# Antibody mutations against a DsrE/DsrF-like family protein

The target is a DsrE/DsrF-like family protein: MKNENSILYVQTSDDAERQYSPLVLAQSAKAMDIDAKVYYLGQGLRTLKPETAKNIKLGNFPSIEEMIQKTLDMGIEIFVCEASKQMLGWDKVTLVPGCKIVGAATLNDLVLDAGATMWF

The starting antibody Fv, numbered sequentially along each chain: VH: QVQLVQSGAEVKKPGASVKVSCKGSGYIFANHYIHWVRQAPGQRLEWIGEINPWNGFTKYNQKFKGRVTLTVDISASTAYMELSSLRSEDTAVYYCARPGPPTPFRPRKMIWGQGTLVTVSS VL: DVVMTQSPLSLPVTPGEPASISCRSSQSWKYLQLFASYNWYLQKPGQSPQLLIYGATNRASGVPDRFSGSGSGTDFTLKISRVEAEDVGVYYCMQKDQISITFGQGTKVEIK

Backbone model:
């Protein structure tokens, strides 16, 4: 059954400039009492290394590490593609805490369940 | 029509617990957050916390120091607020609220229950 | 924690005169302000709070046009162009953001 009051935000890029939008929009959705979820796919996983996330900081916004932590603290689930992690050779790489590593089929389930999806 | 109907007034002794119910109708209950707010006599409105009925996520105002528990019964379309270790200063009207329908180009307004008076006295 | 501060806390008025109530948010993170919404409520004696203004400037359904809201950032104002006897009660500002809901202390409006 589809959750019409939900949005799935999918990050696919490791460009620093693209890291803020899915997190900002997910937090905005939460302020509107919309059920937001974030999913990291492919090259997007590169920004989830703690050192990388800490060092991405644009303008007067918090670092991406801080943005991820605030997003999780708001009750917004963050998922990471297990297949993408394996393709990067990151079996032993520790990602920022609080993310849920999930199998490849889970993205299809999340998309089918979401009221809307947005891809970055 | 969206409505939130709360349980009736309660009188409790210090140290007891109270559980206030909030039944939603006219909408899909699981799709909308429920917020809880109270107002003690002569005092400001205070936010207690929120619950997402779809996934069970809760967030609480730190002031209540683990004394509050928010739950839902999806099959009954009902949210519950339980407050334990009651004190006289917990005497207040307790409200549930949910966000109103989305309106393009405007922030959502809140839809409120009628309120439940909880009196804590010895 | 966000604190909403109202001024004045007590506002005696003469019917027919204008009234103005201000509210300030202590929100320190400018990016969080982008997602906050600000409401004004009136609680008449013996009644539950009722919504007057939502989103800083929008009158709720059935609210007379003598009520208006303005402001941006952290500073917000409710104005009543001509106070009527039925407008007595306690006025509250409220901020809702992605983290929490916070109310101001209230402003008691009463007839002189």
């Amino acid at each position: 059954m589809k959750n019409e009051n939900s949005i799935l935000y999918v990050q696919t890029s490791d460009d620093a400039e693209r890291q803020y939008s899915p997190l900002v929009l997910a937090q905005s959705a939460k302020a509107m009492d919309i059920d937001a979820k974030v999913y990291y796919l492919g090259q997007g996983l590169r920004t989830l290394k703690p050192e990388t996330a800490k060092n991405i900081k644009l303008g007067n916004f918090p670092s991406i590490e801080e943005m991820i932590q605030k997003t999780l603290d708001m009750g917004i689930e963050i998922f990471v593609c297990e297949a993408s992690k394996q393709m990067l050779g990151w079996d032993k790489v520790t990602l920022v805490p609080g993310c849920k590593i999930v199998g490849a089929a889970t993205l299809n389930d999340l998309v089918l369940d979401a009221g809307a999806t947005m891809w970055f | 029509q969206v409505q939130l109907v709360q349980s009736g007034a309660e009188v409790k002794k210090p140290g007891a617990s109270v559980k206030v119910s909030c039944k939603g109708s006219g909408y899909i209950f699981a799709n909308h957050y429920i917020h809880w707010v109270r107002q003690a006599p002569g005092q400001r409105l205070e936010w207690i916390g929120e619950i997402n009925p779809w996934n069970g996520f809760t967030k609480y105002n730190q002031k209540f120091k683990g004394r509050v528990t928010l739950t839902v019964d999806i099959s009954a379309s009902t949210a519950y607020m339980e407050l334990s270790s009651l004190r006289s200063e917990d005497t207040a009207v307790y409200y549930c609220a949910r966000p109103g329908p989305p309106t393009p180009f405007r922030p959502r307004k809140m839809i409120w229950g009628q309120g439940t008076l909880v009196t804590v006295s010895s | 924690d966000v604190v909403m501060t109202q001024s004045p806390l007590s506002l005696p008025v003469t019917p027919g005169e204008p009234a103005s109530i201000s509210c300030r948010s202590s929100q320190s993170w400018k990016y969080l302000q982008l997602f906050a919404s600000y409401n004004w409520y009136l609680q008449k004696p013996g009644q539950s709070p009722q919504l007057l203004i939502y989103g800083a400037t929008n009158r709720a359904s059935g609210v007379p046009d003598r009520f208006s809201g303005s402001g941006s950032g952290t500073d917000f104002t409710l104005k009543i162009s001509r106070v009527e006897a039925e407008d007595v009660g306690v006025y509250y500002c409220m901020q809702k953001d992605q983290i929490s809901i916070t109310f101001g202390q209230g402003t008691k409006v009463e007839i002189k």

Every structure and outcome here reflects a computed prediction of the interface, not a laboratory measurement.

## Heavy-chain Tyr33Asp + Phe57Tyr

How does heavy-chain Tyr33Asp + Phe57Tyr compare with the starting design, the initial reference?

It ranks worse and is set aside. In the reference, heavy-chain Tyr33 lies against target Lys30 and Asp33, and heavy-chain Phe57 covers target Met74 and Gly75. The mutant cannot be placed reliably, so its contacts are unknown. An aspartate beside target Asp33 could be repelled, but either mutation may be responsible.

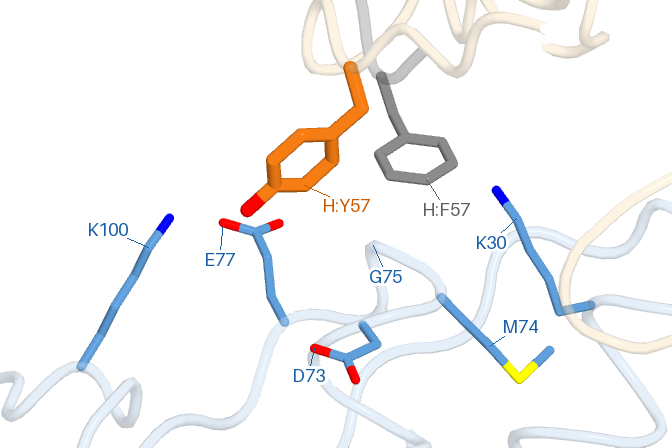
Heavy-chain Phe57Tyr near target Met74 and Gly75, with the old side chain gray, the new one orange and target residues blue. In every panel, a dashed line is a polar contact in that particular model; the text counts only contacts that most of the models share.

## Heavy-chain Phe57Met + light-chain Tyr31Asp

What happens when heavy-chain Phe57Met + light-chain Tyr31Asp replaces two aromatic rings?

The pair is predicted to weaken binding, so the reference stays. Light-chain Tyr31 normally meets a hydrophobic patch of target Phe61, Pro62 and Met67, probably a poor setting for a short, charged side chain. Methionine also gives up the flat ring over target Met74 and Gly75. No dependable bound structure emerges, and the two effects cannot be separated.

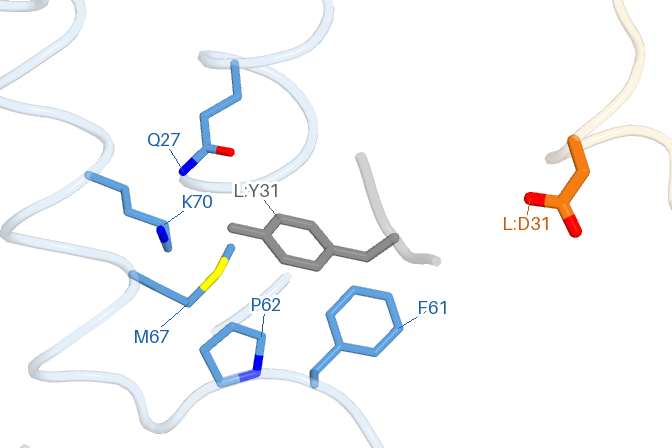
Light-chain Tyr31Asp, overlaid on the reference pose, beside target Phe61, Pro62 and Met67.

## Heavy-chain Pro107Lys + light-chain Gln98Pro

What does heavy-chain Pro107Lys + light-chain Gln98Pro do, with one mutation in each CDR3 loop?

Predicted affinity increases greatly, and this design becomes the reference. Heavy-chain position 107 has no lasting target contact in either form. Light-chain Pro98 keeps glutamine's backbone hydrogen bond to target Lys30 and its packing against target Lys30, Ala31 and Met74.

Elsewhere, light-chain Leu34 and Phe35 gain contacts with target Phe61 and Gln27, respectively, while heavy-chain Trp54 leaves target Asn3. Proline may stiffen CDR-L3 in a suitable shape, though neither mutation is tested alone.

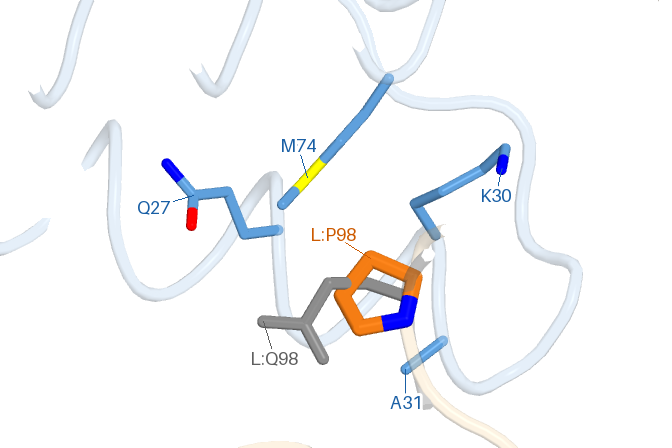
Light-chain Gln98Pro with target Lys30, Ala31 and Met74.

## Heavy-chain His35Tyr

How does the larger ring of heavy-chain His35Tyr fare?

It is predicted to be strongly deleterious and is dropped. The histidine touches target Asp33 and hydrogen-bonds to it, whereas the tyrosine design has no trustworthy placement on the target. The longer side chain plausibly crowds this site and cannot reproduce the bond.

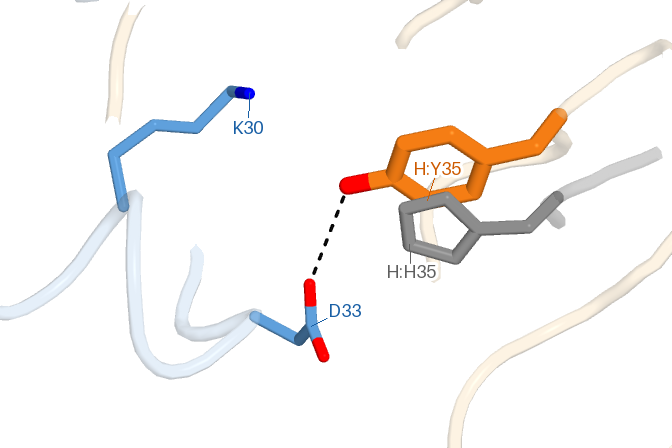
Heavy-chain His35Tyr beside target Lys30 and Asp33.

## Heavy-chain Glu50Ala

What follows when heavy-chain Glu50Ala removes a negative charge?

Predicted affinity decreases, so glutamate stays. It forms a salt bridge with target Lys30, although it also sits near the like-charged target Asp33. Alanine makes no consistent contact, and light-chain Pro98 loses its backbone hydrogen bond to that lysine. Heavy-chain Tyr33 and Phe57 pick up contacts with the lysine, apparently without compensating. The salt bridge seems worth the nearby repulsion.

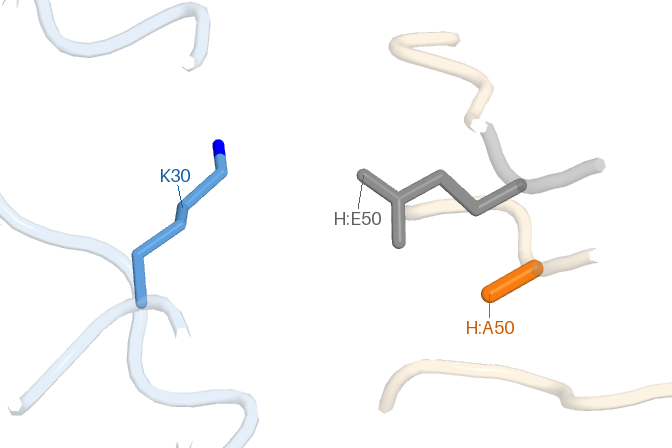
Heavy-chain Glu50Ala and target Lys30.

## Heavy-chain Trp54Arg

What is the effect of heavy-chain Trp54Arg in CDR-H2?

It is predicted to strengthen binding substantially, giving a new reference. Tryptophan only grazes target Asp35 and Lys37. Arginine forms a salt bridge with that aspartate, despite approaching the positive lysine. A flexible, charged side chain probably suits this polar surface better than a bulky ring with little to rest on.

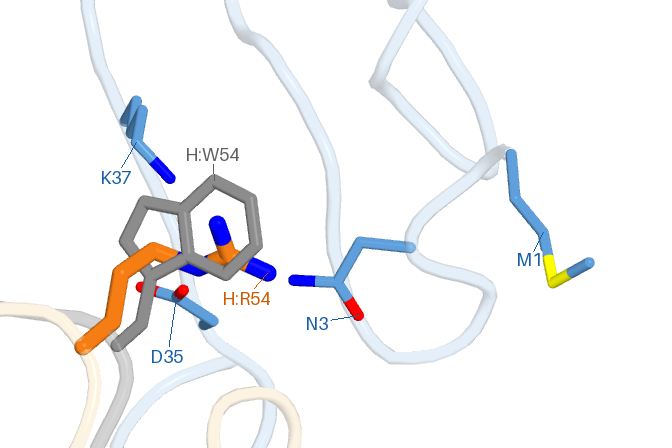
Heavy-chain Trp54Arg among target Asn3, Asp35 and Lys37.

## Heavy-chain Lys107Pro + Met110Tyr

Where does heavy-chain Lys107Pro + Met110Tyr rank?

It ranks better, and both mutations are carried forward. Heavy-chain position 107, proline once more, still has no stable target contact. Methionine at heavy-chain position 110 has none either, but tyrosine hydrogen-bonds to target Asp33, and heavy-chain Arg108 now also presses against that aspartate. The added hydrogen-bond donor may help, although the pair leaves the credit unassigned.

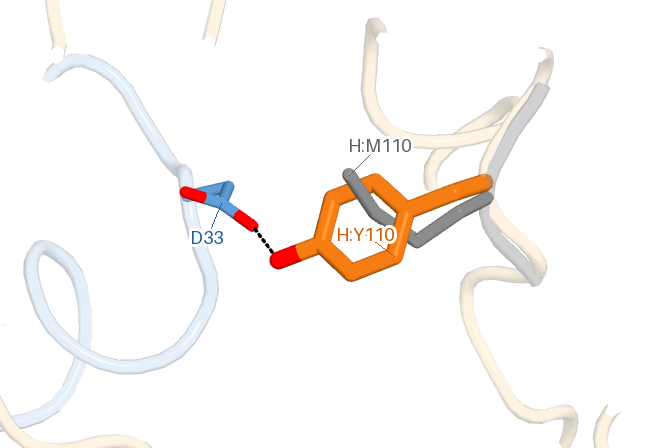
Heavy-chain Met110Tyr and target Asp33.

## Heavy-chain Tyr110His + light-chain Asp97Thr

How does the ranking respond to heavy-chain Tyr110His + light-chain Asp97Thr?

The pair is predicted to be neutral, and the reference stands. Histidine loses the hydrogen bond to target Asp33, while light-chain position 97 only brushes target Ala31 either way. Heavy-chain Asn52 and Arg108 lose hydrogen bonds to target Asp35 and Met32, respectively, but heavy-chain Arg54 gains one to the backbone of target Met1. Either the changes offset one another or the tyrosine's bond is dispensable.

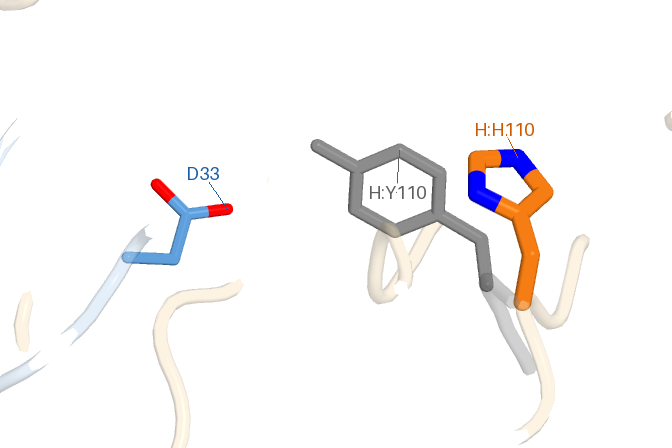
Heavy-chain Tyr110His next to target Asp33.

## Heavy-chain Arg108His + light-chain Phe35Trp

What comes of heavy-chain Arg108His + light-chain Phe35Trp?

The combination is expected to reduce affinity and is not kept. Arginine hydrogen-bonds to target Asn5 and the backbone of target Met32 and Asp33; the shorter histidine merely skims target Ala31 and Met32. Tryptophan retains packing with target Val24 and Gln27, exchanges target Ser28 for Phe61, and adds a hydrogen bond to the glutamine. Losing the arginine's network looks costly, but either mutation could contribute.

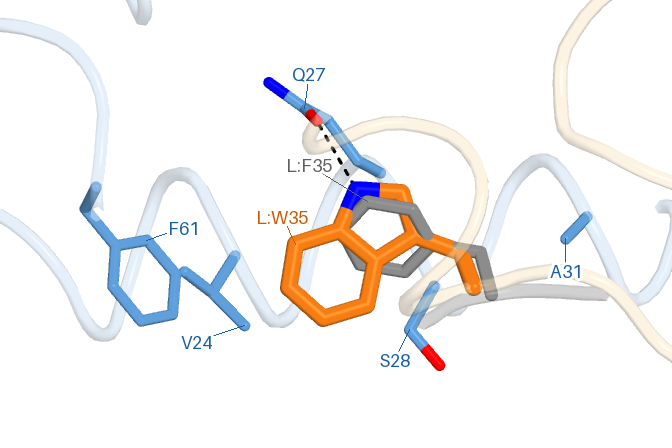
Light-chain Phe35Trp with target Val24, Gln27, Ser28 and Phe61.

## Heavy-chain His35Asn + Asn52Arg

How does heavy-chain His35Asn + Asn52Arg compare with the reference?

It ranks worse and is discarded. Asparagine gives up the histidine's hydrogen bond to target Asp33, and heavy-chain Tyr33 also loses touch with that aspartate. Arginine replaces a hydrogen bond to target Asp35 with salt bridges to target Asp35 and Glu77, close to the like-charged target Lys37. The new charge pairs may not repay what is lost around target Asp33.

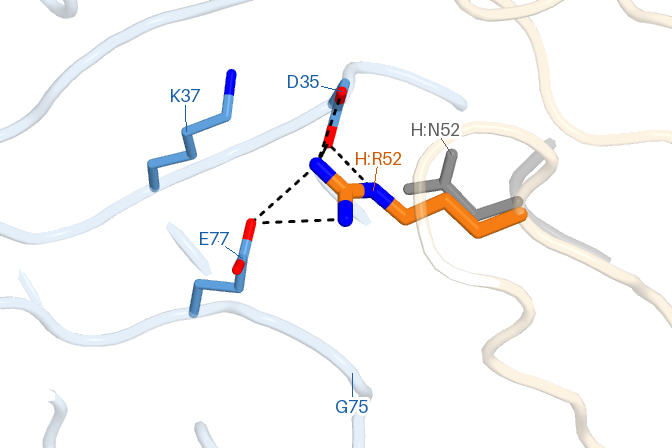
Heavy-chain Asn52Arg near target Asp35, Lys37 and Glu77.

## Heavy-chain His32Thr

What does heavy-chain His32Thr do in CDR-H1?

Predicted affinity is about unchanged, so histidine is retained. Its ring rests against target Asn5, which threonine scarcely reaches, while light-chain Ile99 gains a contact with target Met74. The ring's packing appears to matter little.

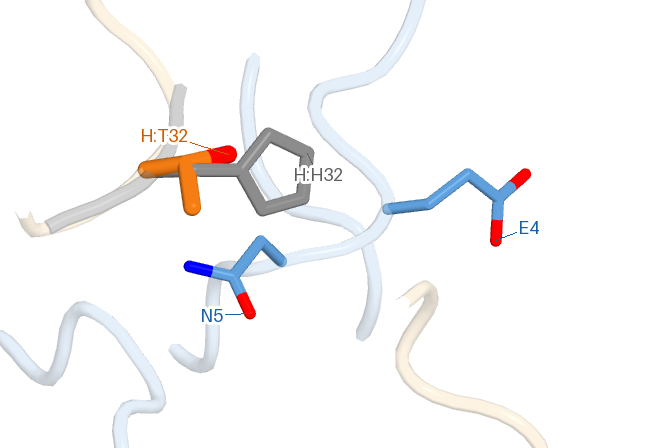
Heavy-chain His32Thr beside target Glu4 and Asn5.

## Light-chain Phe35Trp

How does light-chain Phe35Trp fare on its own?

It is predicted to be deleterious, and phenylalanine stays. Both rings lie against target Val24, Gln27 and Ser28, so local contacts do not explain the result. Elsewhere, light-chain Ile99 meets target Met74, and heavy-chain Asn52 loses its hydrogen bond to target Asp35. The bulkier ring may shift how the antibody sits.

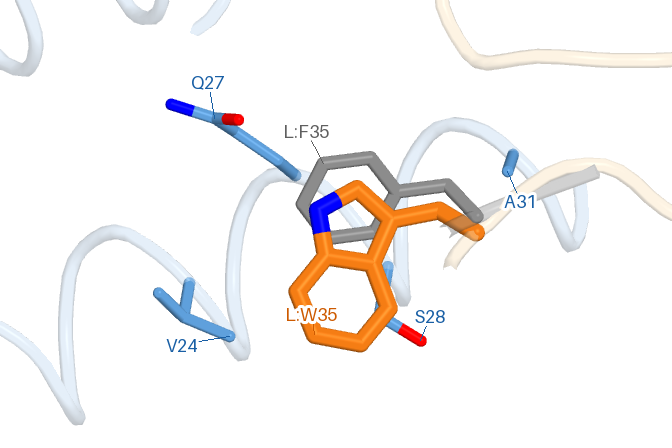
Light-chain Phe35Trp against target Val24, Gln27 and Ser28.

## Light-chain Leu32Phe

What happens when light-chain Leu32Phe adds an aromatic ring?

The design ranks about level with the reference, which is retained. Leucine hardly reaches target Met74, whereas phenylalanine settles against it, as does light-chain Ile99. Meanwhile, light-chain Tyr31 loses contact with target Lys70. Packing seems to be redistributed without a net benefit.

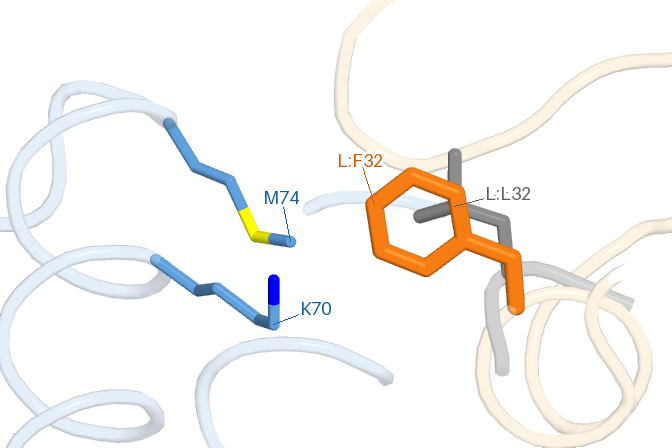
Light-chain Leu32Phe near target Lys70 and Met74.

## Heavy-chain Ile28Thr + Thr103Ser

What results from the smaller side chains of heavy-chain Ile28Thr + Thr103Ser?

The pair is predicted to be neutral and is not adopted. The isoleucine's contact with target Met1 disappears, and heavy-chain position 103 has no persistent contact before or after. Chain ends are often mobile, which may make packing against this one worth little.

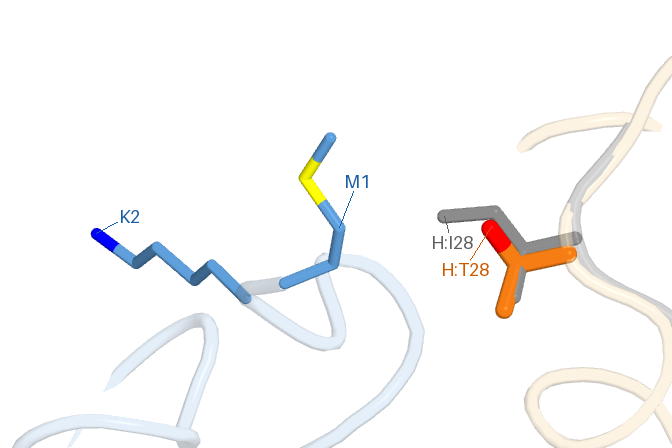
Heavy-chain Ile28Thr with target Met1 and Lys2.

## Heavy-chain Ile28Gly + Tyr33Trp

Where does heavy-chain Ile28Gly + Tyr33Trp leave the design?

Predicted affinity decreases, and the reference holds. Glycine loses the contact with target Met1. Tryptophan keeps tyrosine's packing with target Lys30 but not target Asp33, and heavy-chain Asn52 no longer hydrogen-bonds to target Asp35. Since the previous design tolerates losing the target Met1 contact, the larger ring is a reasonable suspect, though glycine could also loosen the loop.

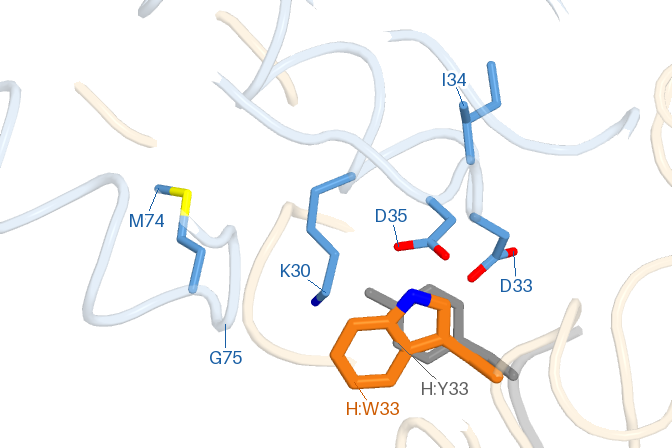
Heavy-chain Tyr33Trp among target Lys30, Asp33 and Asp35.

## Heavy-chain Tyr33Glu + Lys59Asn

What is the effect of the charge changes in heavy-chain Tyr33Glu + Lys59Asn?

They are predicted to weaken binding and are not kept. Glutamate trades tyrosine's packing for a salt bridge with target Lys30, but brings negative charge close to target Asp33. Asparagine loses the lysine's faint contact with target Asp73, and the hydrogen bond from heavy-chain Asn52 to target Asp35 also goes. Repulsion and lost packing may outweigh the salt bridge, although neither mutation is isolated.

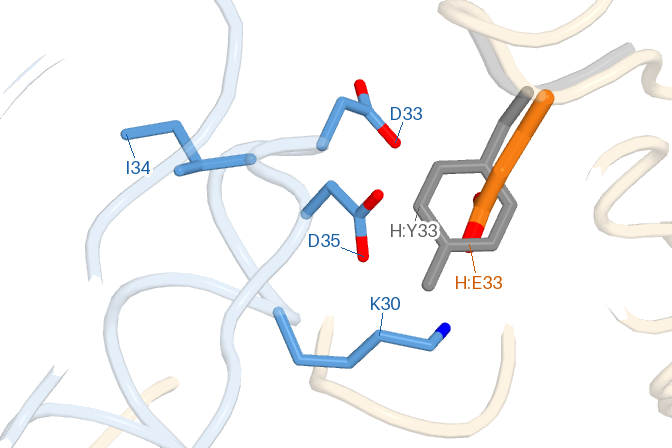
Heavy-chain Tyr33Glu near target Lys30, Asp33 and Asp35.

## The best-ranked design and what the predictions favor

The overall best design ranks far better than the start and differs from it by heavy-chain Trp54Arg + Met110Tyr and light-chain Gln98Pro: VH: QVQLVQSGAEVKKPGASVKVSCKGSGYIFANHYIHWVRQAPGQRLEWIGEINPRNGFTKYNQKFKGRVTLTVDISASTAYMELSSLRSEDTAVYYCARPGPPTPFRPRKYIWGQGTLVTVSS VL: DVVMTQSPLSLPVTPGEPASISCRSSQSWKYLQLFASYNWYLQKPGQSPQLLIYGATNRASGVPDRFSGSGSGTDFTLKISRVEAEDVGVYYCMQKDPISITFGQGTKVEIK

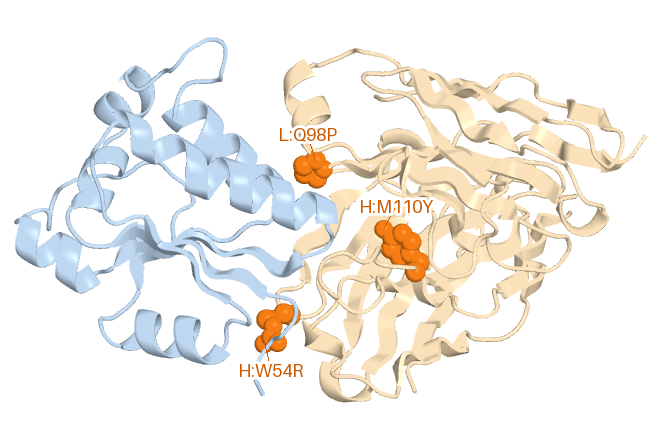
The whole final complex, with the target pale blue, the antibody pale orange and side chains that differ from the start as orange spheres.

The predictions favor hydrogen-bond donors and positive charge around target Asp33. In the confidently modelled final interface, heavy-chain His35 and Tyr110 hydrogen-bond to it, heavy-chain Arg108 holds its backbone, and light-chain Lys96 supplies a salt bridge. The tyrosine appears replaceable, at least in one paired design. Target Lys30 is best served by an acid at heavy-chain position 50, with tyrosine alongside at heavy-chain position 33.

Arginine is strongly preferred to tryptophan at heavy-chain position 54. It rests against target Asn3 in the final model, so its advantage may reflect a general fit to this polar surface more than one fixed salt bridge.

On the target's helices and the adjoining loops, the favored designs place rings: light-chain Phe35 at target Val24, light-chain Tyr31 at target Phe61, Pro62 and Met67, and heavy-chain Phe57 and light-chain Pro98 at target Met74.

The predictions disfavor removing the acid at heavy-chain position 50 and enlarging the ring at position 35 of either antibody chain. Paired designs also caution against acids at heavy-chain position 33 or light-chain position 31, and against adding salt bridges at the expense of the contacts around target Asp33.